# Side-chain requirements for a minibinder against a Rickettsiella GspH/FimT family protein

A helix that mixes hydrophobic and charged side chains sets a binder two tasks: to cover the nonpolar surface, and to avoid burying a charge without a partner. The target, a GspH/FimT family protein from Rickettsiella, presents such a surface near the start of the sequence shown. All structures and outcomes described here are computational predictions, and none is a measurement.

Target sequence: MTLAFPVFKHLIVELRLFILTERISSTLDYARSEAIRRQHTVTICKSKDGKACSGSWNDGWIVLVSNSTLSLENATLLRVYSALSRGESLEWHGFRSDNYLQWHPDGSSSQNGRFIICIHSLSEKMIWFVKISQTGRGRIDKKNSKNADCNN

Starting binder, 77 residues: MEEEEIELTKEERKFAREVLEEYGGDILDELLDFLERPDAGSFSGFDFFDEEGNRKMYEEFRKFLKALLQVAKEKKQ

This is the structural model for those sequences.
Amino acid sequence: MTLAFPVFKHLIVELRLFILTERISSTLDYARSEAIRRQHTVTICKSKDGKACSGSWNDGWIVLVSNSTLSLENATLLRVYSALSRGESLEWHGFRSDNYLQWHPDGSSSQNGRFIICIHSLSEKMIWFVKISQTGRGRIDKKNSKNADCNN
Amino acid sequence: MEEEEIELTKEERKFAREVLEEYGGDILDELLDFLERPDAGSFSGFDFFDEEGNRKMYEEFRKFLKALLQVAKEKKQ
């Protein structure tokens, strides 16, 4: 077997980043679709216990549906996403909140923002963004993430 | 229908152990499972070569991940 070790280290890191980024993108698409389909506000928030908004994004996140943008007290849990693996980190930086984001029944987002998705392992660091506009759609940005940093 | 057994050099085994110090077998299983998906070709990490070179690199990378899992199973036994 002829192995190009430096290339394979890079490919492992990039593949992990791709998989995590797709997991986030899939969550965003699901949340938006559910908001439209149910005609209710859908929220994604960081969650440590898989039941309520808490902890860090690295601990996992949940998708909730509610009758109100302002209150999650009686929200229904739709999905739970488990904690990240070693060497992975995730942050959401939104205009209004770093703790959650929401979609309205028309599919629009409650705020602009970006996820910062990072793999730091095998002495390599790679970062992509997923940017959310008010249209509620996510877009992967690999170009403008080169100067970002992983802070977890 | 025999599983392919991958022979590793001493240097390759040393590198495999270094990777395994950071990754468990469950993470490597996830990566290999992804590479078996029909849509794995959308993964951008193979942009370094022409189409034939990328296909060969994909196959070599898949073999490498299997070799890591083989080493991981030997350590767990």
């Amino acid at each position: 077997m002829t192995l190009a070790f430096p290339v394979f280290k890079h490919l492992i890191v990039e593949l992990r980043l791709f998989i995590l980024t797709e997991r986030i993108s899939s969550t965003l698409d699901y949340a938006r679709s559910e908001a439209i389909r149910r005609q209710h506000t859908v929220t994604i928030c960081k969650s440590k216990d898989g039941k309520a908004c808490s902890g860090s994004w690295n601990d996992g996140w949940i998708v909730l549906v509610s009758n109100s943008t302002l209150s999650l007290e009686n929200a229904t849990l739709l999905r739970v996403y488990s904690a990240l693996s070693r060497g992975e980190s995730l942050e959401w930086h939104g205009f209004r909140s770093d703790n959650y984001l929401q979609w309205h029944p028309d599919g629009s987002s409650s705020q602009n923002g970006r996820f910062i998705i990072c793999i730091h392992s095998l002495s390599e660091k790679m970062i992509w963004f997923v940017k959310i506009s008010q249209t509620g759609r996510g877009r992967i940005d690999k170009k403008n993430s080169k100067n970002a940093d992983c802070n977890n | 229908m025999e599983e392919e057994e991958i022979e590793l050099t001493k240097e390759e085994r040393k590198f495999a152990r270094e990777v395994l110090e950071e990754y468990g077998g469950d993470i490597l299983d996830e990566l290999l499972d992804f590479l078996e998906r029909p849509d794995a070709g959308s993964f951008s990490g193979f942009d370094f070569f022409d189409e034939e070179g990328n296909r060969k690199m994909y196959e070599e990378f898949r073999k490498f991940l299997k070799a890591l899992l083989q080493v991981a199973k030997e350590k767990k036994q």

The binder has three helices. The first meets target Phe5, Lys9 and Leu122, the second meets target Leu15, Arg16, Phe18 and Ile19, and the third meets target Val7, Phe8, Leu11 and Ile12. A loop between the last two helices lies along target Leu11 and Glu14. Each candidate is made from, and compared with, the best design so far, called the template. Mutations always refer to the binder.

## Glu11→Arg + Glu30→Leu + Phe64→Tyr

After these mutations, the predicted affinity is far lower. In the template, Glu11 and Glu30 only graze the target, whereas Phe64 in helix 3 rests on target Phe8. A hydroxyl could be costly in that nonpolar contact, but the candidate has no reliable pose and the charge changes may also matter.

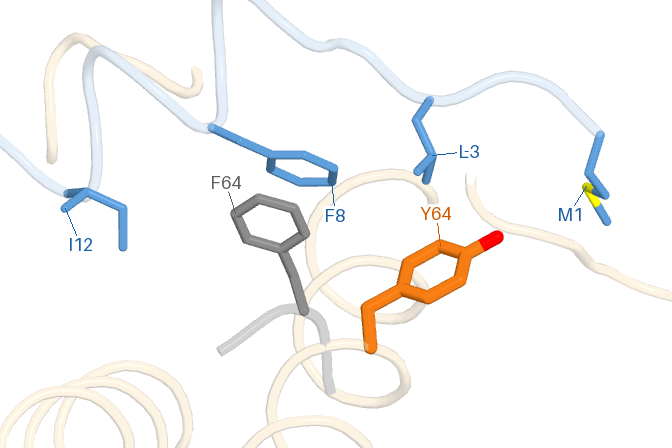
Phe64→Tyr near target Met1, Leu3, Phe8 and Ile12, with the old side chain gray, the new one orange and target residues blue. Each close-up shows one of several predicted models, with close polar atoms joined by dashes; the text goes by what most predictions agree on, which may be fewer bonds.

## Phe34→Val + Gly45→Ser

Carrying this pair, the modelled complex appears about as stable as the template. Phe34 in helix 2 covers target Leu15, Phe18 and Ile19, while valine reaches only Leu15. Binder Ile27 also leaves target Arg16, but Ser45 in the loop settles against target Leu11. Either the large ring is dispensable or the new contact compensates.

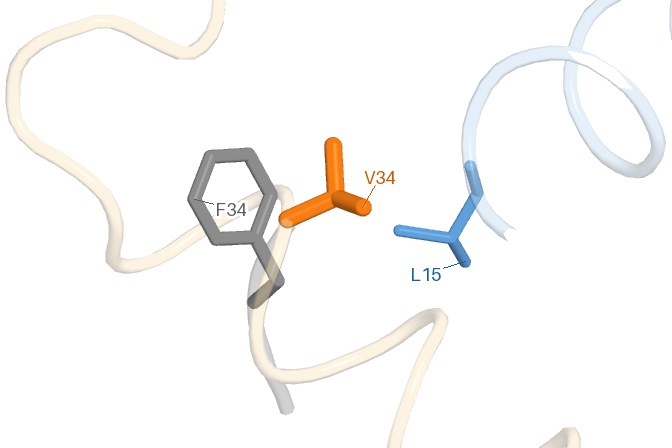
Phe34→Val beside target Leu15, with the old binder overlaid on the new pose.

## Leu35→Val + Leu65→Val

When these valines are introduced, the predicted complex is essentially no different. Shortening Leu35 removes its contact with target Leu15, and shortening Leu65 ends a glancing approach to target Ile12. Binder Phe15 meanwhile gains target Phe8. Both leucines seem peripheral to the interface.

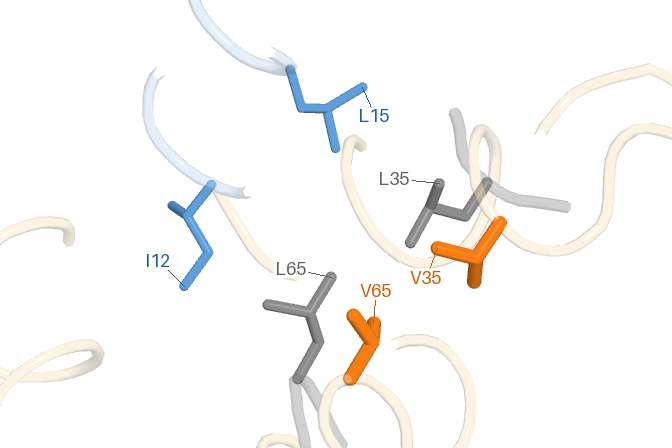
Leu35→Val + Leu65→Val near target Ile12 and Leu15.

## Phe61→Gln + Leu65→Met

Judged against the template, this pair confers greatly diminished predicted binding. Phe61 in helix 3 sits among target Phe8, Leu11 and Ile12, where a polar amide would shed water without finding side-chain hydrogen-bond partners. That seems a likelier cause than the conservative change at peripheral position 65, although no dependable pose confirms it.

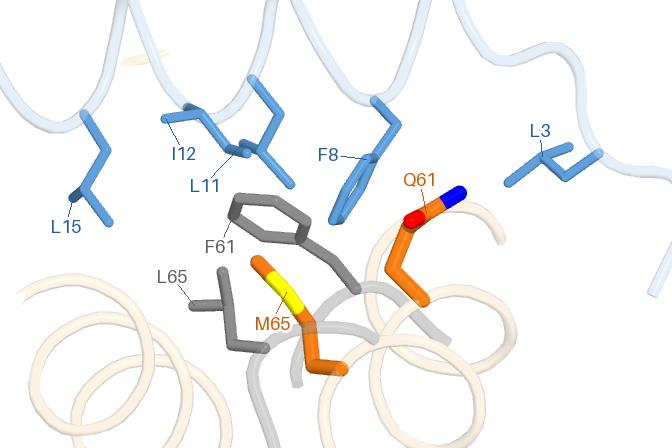
Phe61→Gln + Leu65→Met near target Leu3, Phe8, Leu11, Ile12 and Leu15.

## Glu22→Ala + Phe61→Val

The computed affinity conferred by these mutations trails that of the template. Alanine cannot reproduce the side-chain hydrogen bonding available to Glu22, which bonds to the backbone of target Leu122. Valine keeps position 61 nonpolar but probably underfills it. The pose is uncertain, and either loss could be responsible.

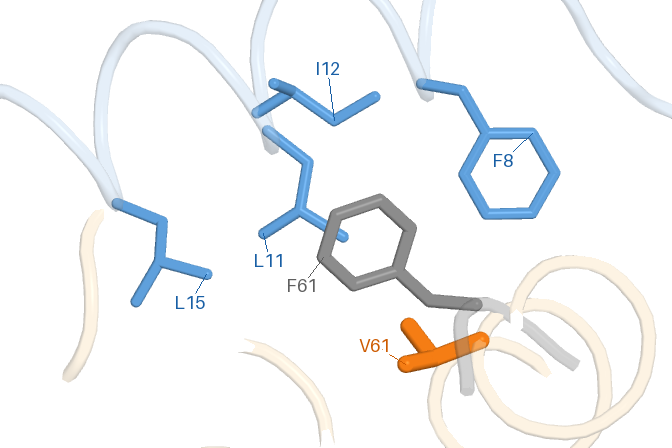
Phe61→Val among target Phe8, Leu11, Ile12 and Leu15.

## Tyr23→Asp + Gly45→Lys + Asn54→Ala

After these mutations, the expected affinity is lower. Tyr23 in helix 1 lies against target Ile12 and Leu122 and hydrogen-bonds to target Arg16 and Ser121. Aspartate brings a charge to this partly nonpolar site, and lysine may constrain the loop; Asn54 has no lasting target contact. With the pose unresolved, the cause remains open.

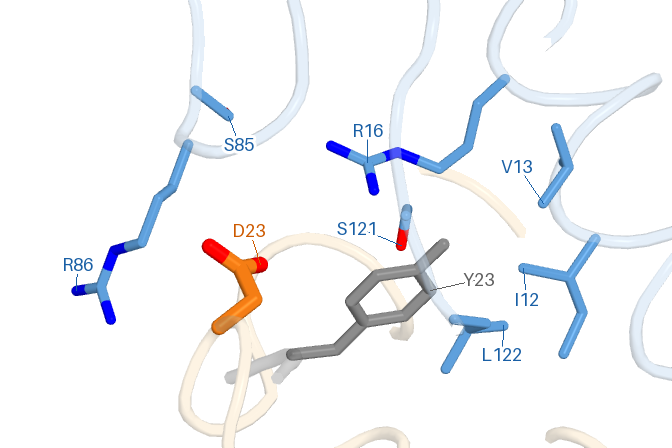
Tyr23→Asp near target Ile12, Arg16, Ser121 and Leu122.

## Tyr23→Arg + Phe34→Trp + Met57→Ser

Carrying these mutations, the predicted complex appears much less stable than the template. No trustworthy pose emerges, and each change has a plausible cost. Arg23 could repel target Arg16, Trp34 could crowd target Leu15, and Ser57 lacks the reach with which methionine covers target Val7, Phe8 and Leu11.

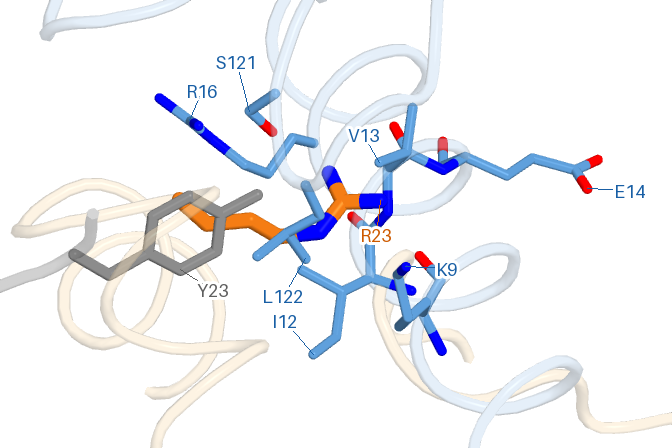
Tyr23→Arg near target Lys9, Ile12, Arg16 and Ser121, with the variant overlaid on the earlier pose.

## Phe15→Tyr + Ser42→Leu + Phe43→Ile

When these mutations are introduced, the modelled complex is weaker. In the template, Phe15 leans on target Phe5 and Lys9, Ser42 just brushes target Phe18, and Phe43 spans target Leu11, Glu14, Leu15 and Phe18. Isoleucine may be too compact to replace that loop ring, though the candidate cannot be placed with confidence.

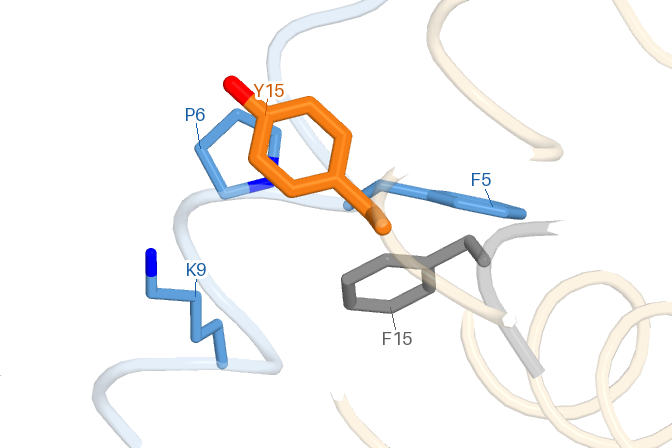
Phe15→Tyr beside target Phe5, Pro6 and Lys9.

## Glu60→Gln + Lys76→Arg

Judged against the template, this pair confers greatly improved predicted binding. Position 60 in helix 3 skims target Phe8 before and after, and position 76 makes no persistent contact. Elsewhere, binder Phe15 gains target Phe8 and Ile12, binder Glu22 hydrogen-bonds to target Ser121, and binder Glu12 leaves target Phe5. Removing a charge beside a nonpolar patch may help, but the mutated residues' own contacts explain little. This candidate becomes the template.

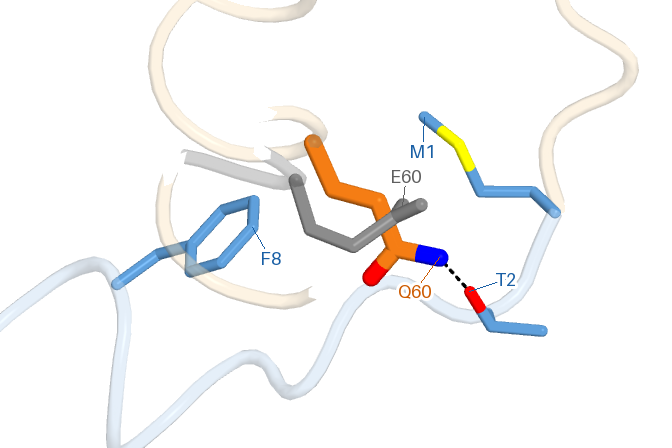
Glu60→Gln near target Met1, Thr2 and Phe8.

## Glu18→Phe + Ser44→Met + Phe61→Leu

The predicted affinity conferred by these mutations falls far below the template's. Phe18 keeps the contact with target Leu122, and Met44 gains packing on target Glu14 and Leu15. Leu61 retains target Phe8, Leu11 and Ile12 but no longer reaches Leu15. Binder Glu22 loses hydrogen bonds to target Arg86 and Ser121, and a new salt bridge from binder Glu30 to target Arg16 does not rescue the candidate. Position 61 may need the full ring, although no candidate changes it alone.

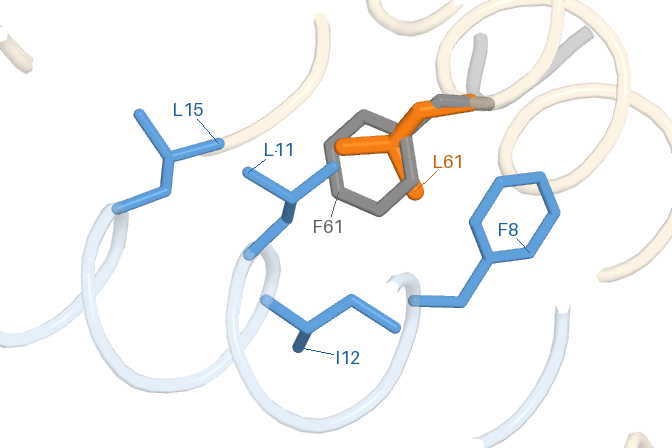
Phe61→Leu among target Phe8, Leu11, Ile12 and Leu15.

## Phe46→Ile + Asp47→Ile

After this loop change, the computed affinity is far lower. Ile46 loses the contact that phenylalanine makes with target Leu11, while Ile47 newly meets target Glu14 and Phe18. Binder Phe15 also withdraws from target Phe8 and Ile12. The exchange suggests a rearranged loop, whose added nonpolar contact is a poor substitute for the original.

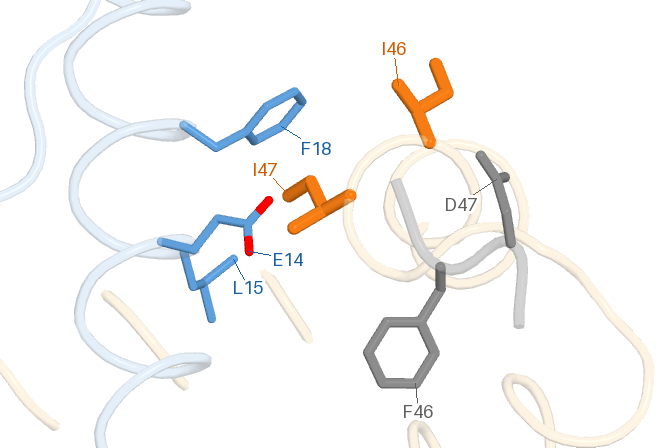
Phe46→Ile + Asp47→Ile near target Glu14, Leu15 and Phe18, with the old binder overlaid on the new pose.

## Glu3→Asn + Asp29→Glu + Leu68→Val

Carrying these mutations, the modelled complex appears more stable than the template. None of these positions holds a steady target contact before or after. Binder Leu31 gains target Ile12, while binder Phe15 and Val19 lose some packing. The contacts do not account for the gain, which may be indirect. All three mutations are carried forward.

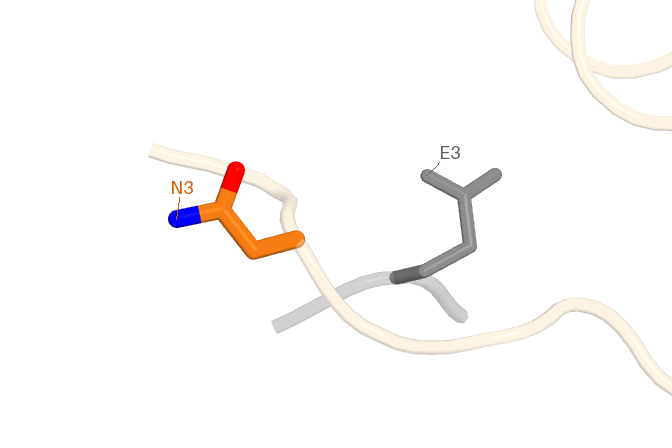
Glu3→Asn, with the old binder overlaid on the new pose and no target residue close enough to draw.

## Glu11→Ala + Tyr23→Phe + Leu35→Ala

When these mutations are introduced, the predicted complex is much weaker. Ala11 moves onto target Phe5, but Ala35 cannot reach target Leu15. Phe23 keeps target Ile12 and gains Ser121 and Leu122, while losing tyrosine's contact with Arg16 and its backbone hydrogen bond with Arg86. Binder Glu22 and Leu31 also lose their respective holds on target Leu122 and Ile12. These scattered changes identify no single cause.

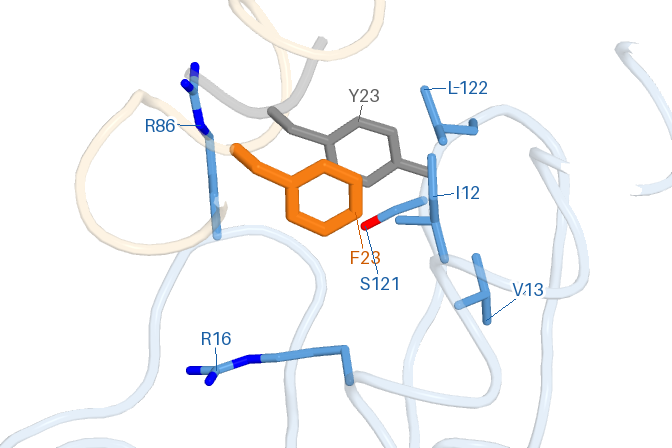
Tyr23→Phe near target Ile12, Arg16, Arg86, Ser121 and Leu122.

## Tyr23→Phe + Gly45→Ser + Gly53→Glu

Judged against the template, this set confers no appreciable change in predicted binding. Here Phe23 lies against target Lys9, Ile12, Val13 and Ser121 and preserves the backbone hydrogen bond with Arg86. Ser45 stays marginal, Glu53 makes no lasting contact, and binder Glu22 pairs with target Lys9. The tyrosine hydroxyl thus seems dispensable, which points to the alanines, or the combination, in the preceding candidate.

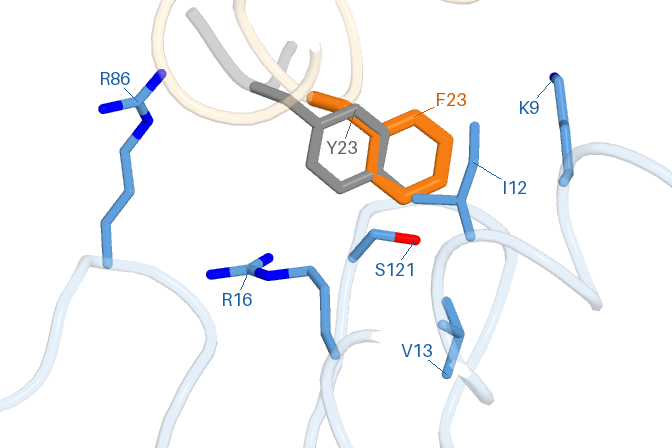
Tyr23→Phe near target Lys9, Ile12, Val13, Arg86 and Ser121.

## Ile27→Val + Phe43→His + Phe48→Leu

The expected affinity conferred by these mutations trails that of the template. Val27 keeps target Arg16 but loses Ser85 and Arg86. In the loop, His43 gives up target Glu14, Leu15 and Phe18, and Leu48 gives up target Val7, His10 and Leu11. Binder Phe46 also leaves Leu11, suggesting that the loop's phenylalanines hold one another in place.

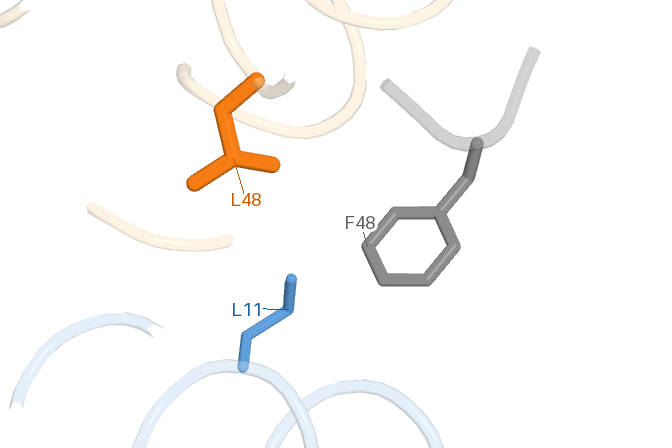
Phe48→Leu near target Leu11, with the old binder overlaid on the new pose.

## Leu31→Asp + Phe43→Met + Phe64→Gln

After these mutations, the predicted affinity is far lower. Asp31 in helix 2 forms a salt bridge with target Arg16, but loses Ile12 and places a carboxylate against Leu15. The pose shifts: Met43 abandons the phenylalanine's site for target Glu22, and Gln64, still on target Phe8, hydrogen-bonds to the backbone of Leu3. The new polar bonds apparently cannot repay the disrupted hydrophobic packing.

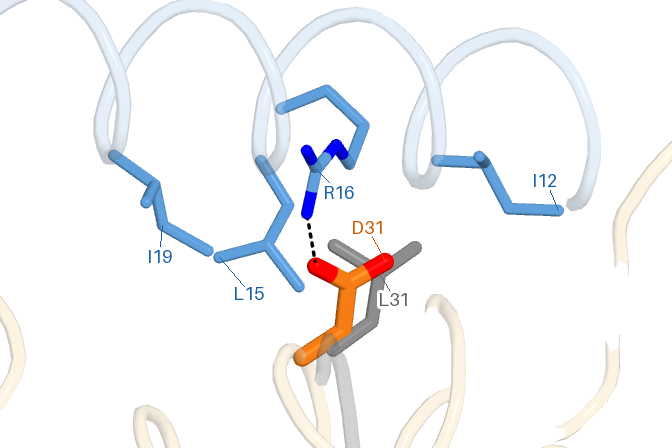
Leu31→Asp among target Ile12, Leu15, Arg16 and Ile19.

## Glu5→Lys + Lys14→Ala + Tyr23→Asn

Carrying these mutations, the modelled complex appears more stable than the template. Asn23 trades tyrosine's packing and its bond with target Arg86 for hydrogen bonds to target Arg16 and Ser121. A neutral amide can both donate and accept, which may suit this site better than the charged residues tried earlier. Positions 5 and 14 have no steady target contact, yet could contribute indirectly: binder Glu18 gains a salt bridge with target Lys9, and binder Phe15 regains target Phe8. All three mutations are retained.

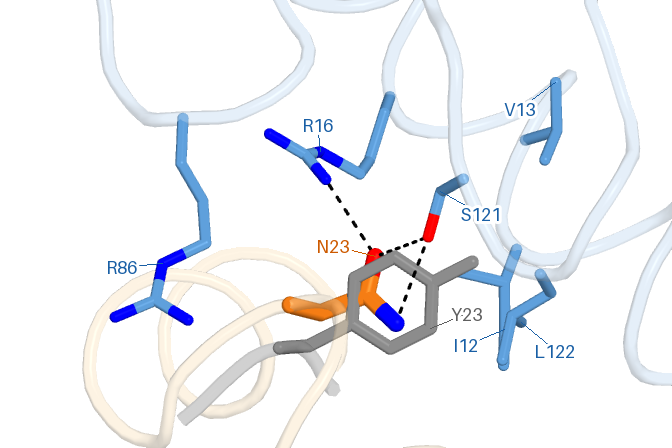
Tyr23→Asn near target Ile12, Arg16, Arg86, Ser121 and Leu122.

## The resulting design and the needs of the site

The best design combines Glu3→Asn + Glu5→Lys + Lys14→Ala + Tyr23→Asn + Asp29→Glu + Glu60→Gln + Leu68→Val + Lys76→Arg. It is predicted to bind far better than the starting binder, with a confidently modelled interface.

Final sequence: MENEKIELTKEERAFAREVLEENGGDILEELLDFLERPDAGSFSGFDFFDEEGNRKMYEQFRKFLKAVLQVAKEKRQ

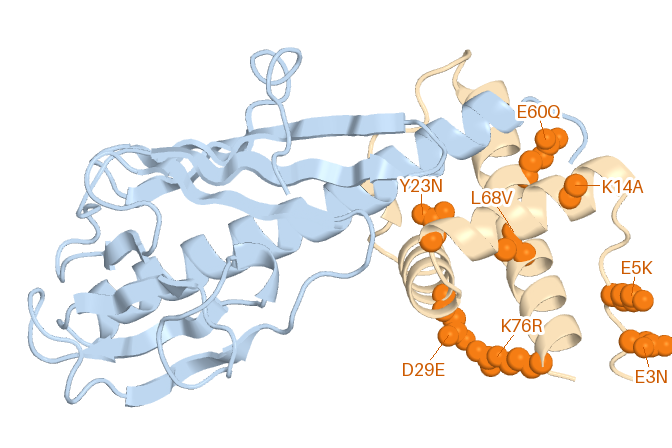
The final complex, with the target pale blue, the binder pale orange and side chains that differ from the start as orange spheres.

The predictions favor continuous hydrophobic cover of the target helix, though mutations made in groups leave individual contributions uncertain. Binder Phe61, Phe64 and Met57 cover the region around target Phe8, with Phe15 extending to target Phe5. Binder Leu31 spans target Ile12 and Leu15, and loop residues Phe43, Phe46 and Phe48 cover the stretch from target Val7 to Phe18. Binder positions 34 and 35 appear to tolerate valine, and position 45 serine.

Polar groups are favored at the rim, where binder Glu18 pairs with target Lys9, Glu30 with target Arg23, and Glu22 with the backbone of target Leu122. Binder position 23 suits a neutral side chain, either an aromatic ring or an amide that reaches target Arg16 and Ser121. The predictions argue against shrinking the phenylalanines of the loop or helix 3, adding polarity at binder positions 31, 57, 61 or 64, placing a charge at position 23, and giving up central packing for a new salt bridge.